Client: This site sets an exposed strand edge and charged side chains beside greasy patches, so a binder must satisfy polar groups while covering nonpolar ones. The target is a thioesterase domain-containing protein from Pseudomonadota.

Target: MAFDMTMALVRPALKYALERNGHGAALGFTLDKLERGETHLTFPYREDLVGNPITGVVHGGTIVSLLDTACGCSAMTVQRKPSVTPTMDLRLDYMRPAQPYKPIYVEAKVYRQSSNVIFCRGVAWQDDKENPIAHCVANFMKVDSKSIQFRSIALKKLRHLMPWRQPSVNDSEQK

Starting 64-residue minibinder: SRRRLELYEAISEALSYLENVPENNVRIVIRDDDGNVVAEVRKDSEGRLRVRIRGKFFFFYLFH

The two are predicted to dock like this:
């Protein structure tokens, strides 16, 4: 058995970043477990975060963000040297609406790696993991040193760096 | 950049809209400023909601 010094440093740093940084702080979720390739989050019910105080309904985008975050953390930590792993693709199926006034639990696990891609599954549930709110599959790109400049490019707008992606289609094709 | 947060908000609005329409086999496509599809929210033939996110670098905001 090898002591995992990297995870001993990464786990508290990532917990702080997720729980206190912008989106995570606003939602109030907690990082319950972080191991290499495995992440557990809890989104506790908080009255001050309810979008509709009469119904207590949790916004659907919250489930997506929890699963994307959990899968991303799992992808980030499965590599020997943890690093930012951009989402290539995430597909989520909603199975049932989230019940109000209850916490939401999320588990994400890496299940496969190829030379360039990390494959992750996630599930979100409340009372019964066998009857989840949603599940997803997500793919993440392993960061190549020659392509590390993604951060700069993304911050300077994708629209100027991918000219082949200029379709004229409306944002709501089926409305 | 806060584009990931804007994306989740757009997805949430799309989900809310589709939950309240009676039609199935409908979808909302979310595009970036260059017109590239970055997400799709749809209701399938059985009324089930599905979300797909596409992108090469949308999970980096955790470190900014």
């Amino acid at each position: 058995m090898a002591f995992d010094m990297t995870m001993a440093l990464v786990r508290p740093a990532l917990k702080y970043a997720l729980e206190r940084n912008g989106h995570g702080a606003a939602l109030g979720f907690t990082l319950d477990k972080l191991e290499r390739g495995e992440t557990h989050l809890t989104f506790p019910y908080r009255e001050d975060l309810v979008g509709n105080p009469i119904t207590g309904v949790v916004h659907g985008g919250t489930i997506v963000s929890l699963l994307d975050t959990a899968c991303g953390c799992s992808a980030m930590t499965v590599q020997r040297k943890p690093s930012v792993t951009p989402t290539m693709d995430l597909r989520l199926d909603y199975m049932r609406p989230a019940q109000p006034y209850k916490p939401i639990y999320v588990e994400a696990k890496v299940y496969r790696q190829s030379s360039n891609v990390i494959f992750c599954r996630g599930v979100a549930w409340q009372d019964d993991k066998e009857n989840p709110i949603a599940h997803c599959v997500a793919n993440f790109m392993k960061v190549d040193s020659k392509s590390i400049q993604f951060r700069s490019i993304a911050l300077k707008k994708l629209r100027h760096l991918m000219p082949w992606r200029q379709p004229s289609v409306n944002d709501s094709e089926q409305k | 950049s806060r584009r990931r947060l804007e994306l989740y908000e757009a997805i949430s609005e799309a989900l809310s809209y589709l939950e309240n329409v009676p039609e199935n086999n409908v979808r909302i496509v979310i595009r970036d400023d260059d017109g590239n599809v970055v997400a799709e929210v749809r209701k399938d033939s059985e009324g089930r909601l599905r979300v797909r996110i596409r992108g090469k670098f949308f999970f980096f905001y955790l470190f900014h």

Consultant: Every structure and binding effect here is computed, not measured.

Client: Does N to D at binder position 36 give the target a stronger partner than the start?

Consultant: No, an equivalent one is predicted. Neither residue at this loop position holds a target contact, and the starting design stays.

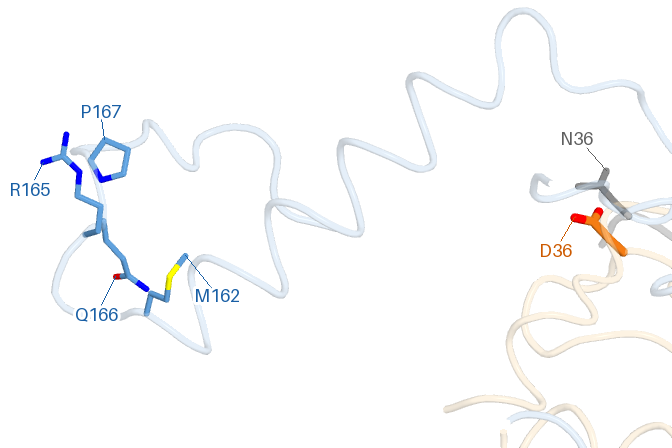
N to D at position 36, old side chain gray and new orange, with target M162, R165, Q166 and P167 in blue. Only one of the repeated predictions is pictured each time, with dashes for its possible hydrogen bonds; the discussion ignores those that don't recur across predictions.

Client: With K to P at position 56, is the binder stronger or weaker?

Consultant: Stronger, by prediction, so we carry it forward. Lysine only grazes target T87 and M141, whereas proline rests against target P86. Binder F57 gains a backbone hydrogen bond to target T87, and binder F58 and F60 meet target V84 and M76, respectively. Proline's rigidity may organize this loop.

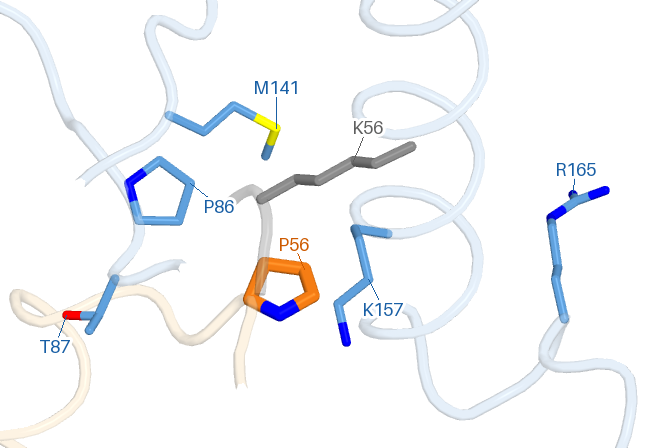
K to P at position 56, with target P86, T87 and M141.

Client: Tell me whether E to M at position 9 affects binding.

Consultant: It doesn't appear to in the model. Neither side chain engages the target from this spot in the first helix. Binder S12 and E13 pick up target V57 without evident benefit, so E9 stays.

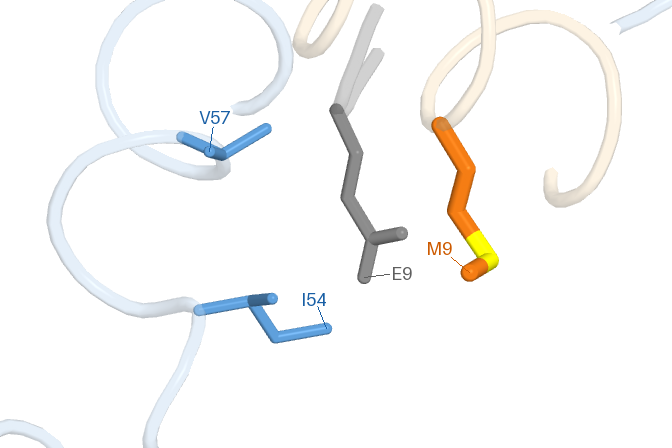
E to M at position 9, with target I54 and V57.

Client: Is Y to F at position 61 expected to keep, gain or lose binding?

Consultant: Likely to keep it. Unlike tyrosine, phenylalanine at this loop position settles against target H23, but binder F60 leaves target V84. The changes may cancel, and Y61 remains.

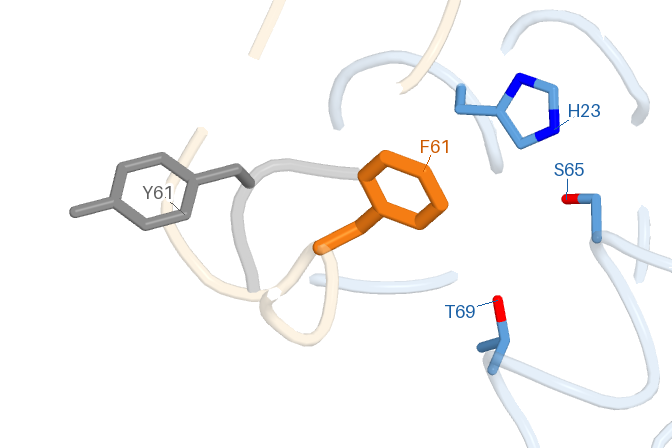
Y to F at position 61, the old binder overlaid on the new pose, with target H23, S65 and T69.

Client: Sort H to F at position 64: stronger binder, weaker binder, or no change.

Consultant: No predicted change. The terminal histidine only brushes target G22, and phenylalanine finds no lasting partner, so we keep histidine.

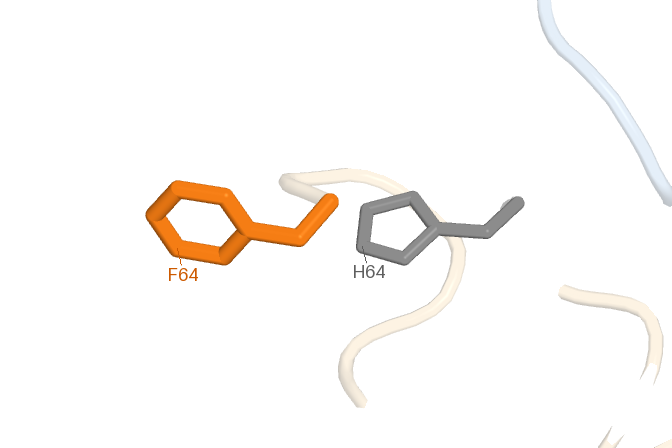
H to F at position 64, the old binder overlaid on the new pose, with no target residue near enough to draw.

Client: Do F to W at position 58 and F to L at position 60 together make a stronger partner?

Consultant: No, the modelled partner is equivalent, and neither is kept. Loop position 58 trades target V84 and P86 for L155. Position 60 gives up packing against target L14, M76 and V84, merely skimming M76. The mutations' separate effects are unknown.

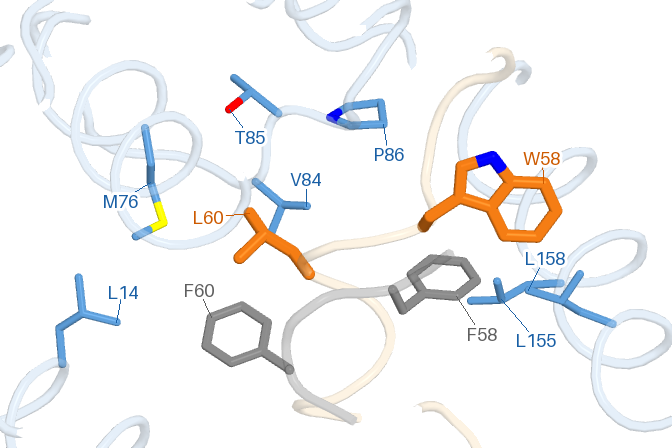
F to W at position 58 and F to L at position 60, with target L14, M76, V84, P86 and L155.

Client: Which describes E to V at position 19, stronger or weaker than the best design so far?

Consultant: Neither; predicted binding is equivalent. Valine reaches from the first helix to target V57, where glutamate has no stable contact, but binder F60 loses target M76. We retain E19.

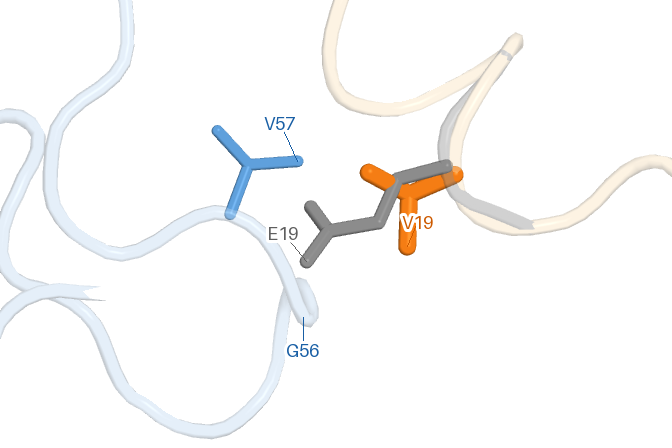
E to V at position 19, the old binder overlaid on the new pose, with target G56 and V57.

Client: Does P to D at position 56 affect binding?

Consultant: It seems to: computed binding weakens. Aspartate makes its own backbone hydrogen bond to target T87, but binder F57 loses that bond, and proline's packing against target P86 disappears. Binder F58 and F60 also release target V84. This fits a loop-shaping role for proline, which stays.

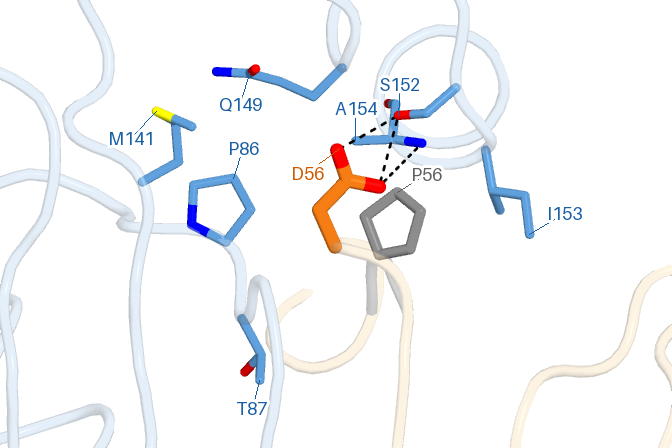
P to D at position 56, with target P86, T87 and M141.

Client: Should F to Y at position 57 keep, gain or lose binding?

Consultant: It is expected to gain, becoming the best design so far. This loop residue keeps its backbone bond to target T87, now lies against target T87 and D68, and hydrogen bonds to D68. The added hydroxyl plausibly suits that carboxylate and helps seat the ring.

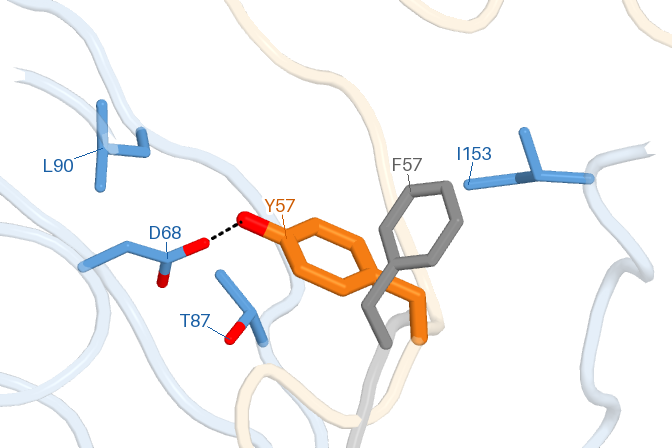
F to Y at position 57, the old binder overlaid on the new pose, with target D68, T87, L90 and I153.

Client: Where does V to T at position 51 belong: stronger, weaker or unchanged?

Consultant: Weaker, the model says, so valine stays. In the binder's third strand, both residues touch target V64 and pair with the backbone of target L92. Threonine adds packing and a hydrogen bond with target Y94, which may not repay stripping water from its hydroxyl.

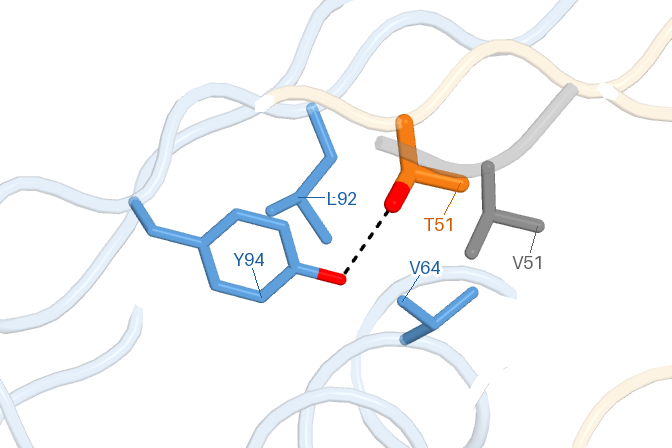
V to T at position 51, with target V64, L92 and Y94.

Client: Do E to M at position 9 and L to F at position 62 yield a stronger partner?

Consultant: No, a weaker one is predicted, and both are dropped. Position 9 still makes no lasting contact, while loop position 62 exchanges a faint touch on target N21 for faint ones on A17 and L18. Binder Y57 loses its hydrogen bond to target D68 and its packing there and at T87. That may explain the decline, though no design isolates the mutation at 62.

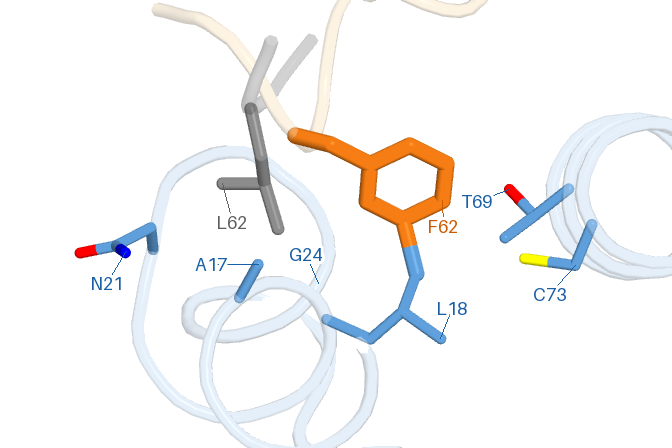
L to F at position 62, with target A17, L18 and N21.

Client: Is the design with I to H at position 53 stronger or weaker?

Consultant: Far weaker in the prediction, so isoleucine remains. Histidine preserves the third strand's backbone bond to target L90, leans on that residue and hydrogen bonds to target D68. However, binder Y57 loses D68, and binder G55 loses its backbone bond to target M88. A polar ring may disrupt this partly nonpolar spot.

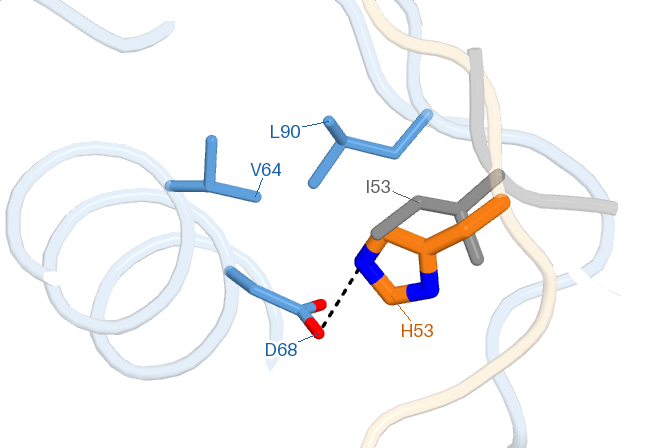
I to H at position 53, with target V64, D68 and L90.

Client: Tell me whether R to N at position 50 changes binding.

Consultant: Apparently so: modelled binding weakens, and we leave it out. Asparagine still touches target D93 from the third strand but loses arginine's salt bridge, suggesting that positive charge matters here.

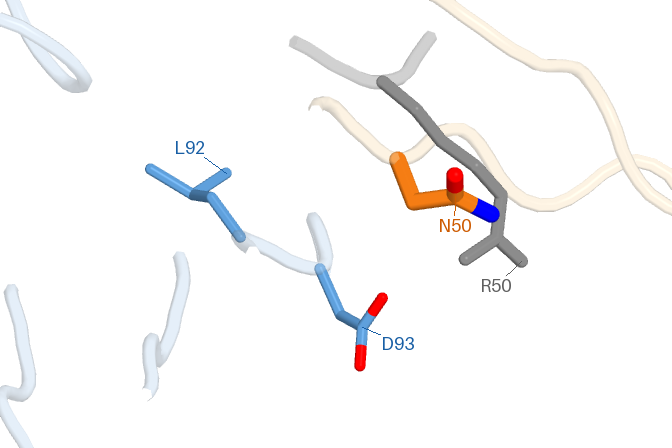
R to N at position 50, with target L92 and D93.

Client: Would I to D at position 53 keep, gain or lose binding?

Consultant: It is predicted to lose a great deal, and isn't kept. Isoleucine pairs with target L90's backbone, but the aspartate design cannot be placed reliably, so its contacts are unknown. As with histidine, polarity may be unwelcome, and target D68 could also repel the charge.

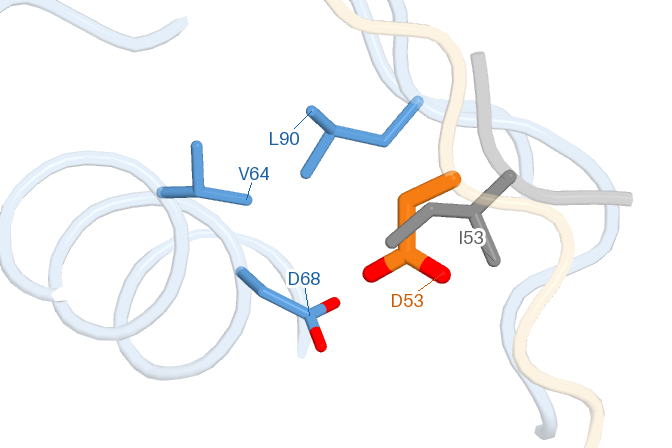
I to D at position 53, with target V64, D68 and L90.

Client: Sort S to G at position 12 with R to K at position 50: stronger, weaker or no change.

Consultant: Stronger, as computed, and both carry forward. In the first helix, serine touches target H59 and hydrogen bonds to G61's backbone; glycine only skims target V57, G60 and G61. Lysine keeps the salt bridge to target D93, and binder V51 gains packing against target L92. Glycine might let the helix settle better, but neither mutation can take the credit alone.

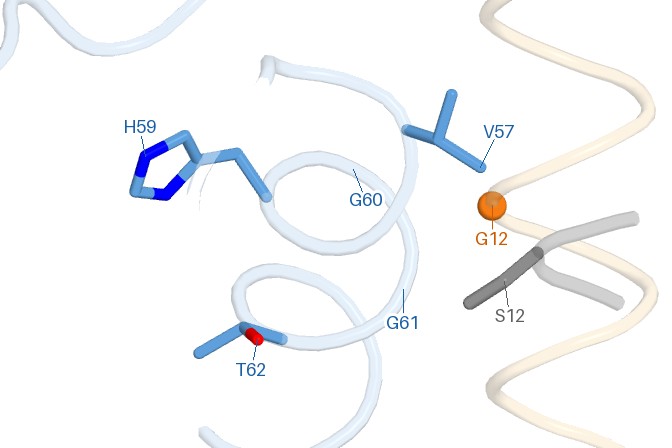
S to G at position 12, with target V57, H59, G60 and G61.

Client: Do V to E at position 26 and I to T at position 30 give a stronger partner?

Consultant: No, an equivalent one is expected, so neither is adopted. Both lie in the first strand. Position 26 has no stable target contact either way, and threonine loses isoleucine's contact with target L158. New contacts elsewhere, with target K157, H160 and L161, may compensate.

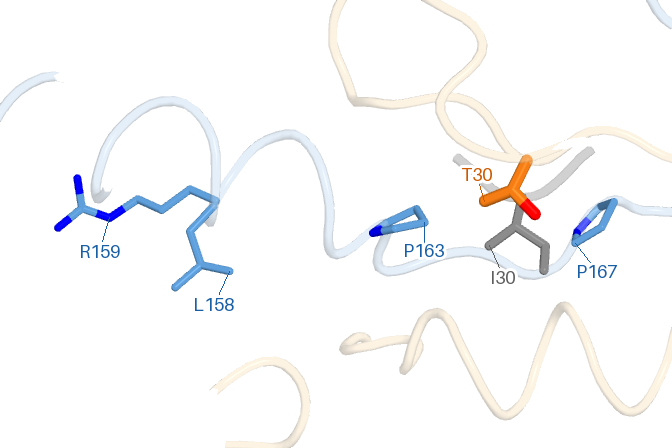
I to T at position 30, with target L158, R159, P163 and P167.

Client: Which design is best overall?

Consultant: The one combining S to G at position 12, R to K at position 50, K to P at position 56 and F to Y at position 57. Its predicted binding is far better than the start's, with a confidently modelled interface.

Final design: SRRRLELYEAIGEALSYLENVPENNVRIVIRDDDGNVVAEVRKDSEGRLKVRIRGPYFFFYLFH

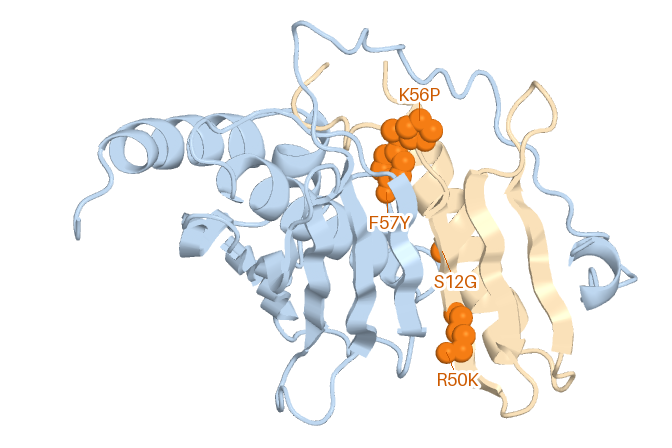
The final complex, target pale blue and binder pale orange, with side chains that differ from the start as orange spheres.

Client: What does this target want from a binder?

Consultant: The predictions favor backbone pairing of binder L49, V51, I53 and G55 with target Y94, L92, L90 and M88. They prefer nonpolar side chains at binder positions 51 and 53, a positive charge at 50 facing target D93, proline at 56, and tyrosine at 57 reaching target D68. Glycine at 12 is supported only alongside lysine at 50.

Binder Y8 also bonds to target D68, while binder I11, L15, F58 and F59 cover largely nonpolar surface. The predictions argue against polar replacements at 51 or 53, removing the charge at 50, or displacing Y57. An extra hydrogen bond need not help if it buries a polar group or disturbs existing contacts.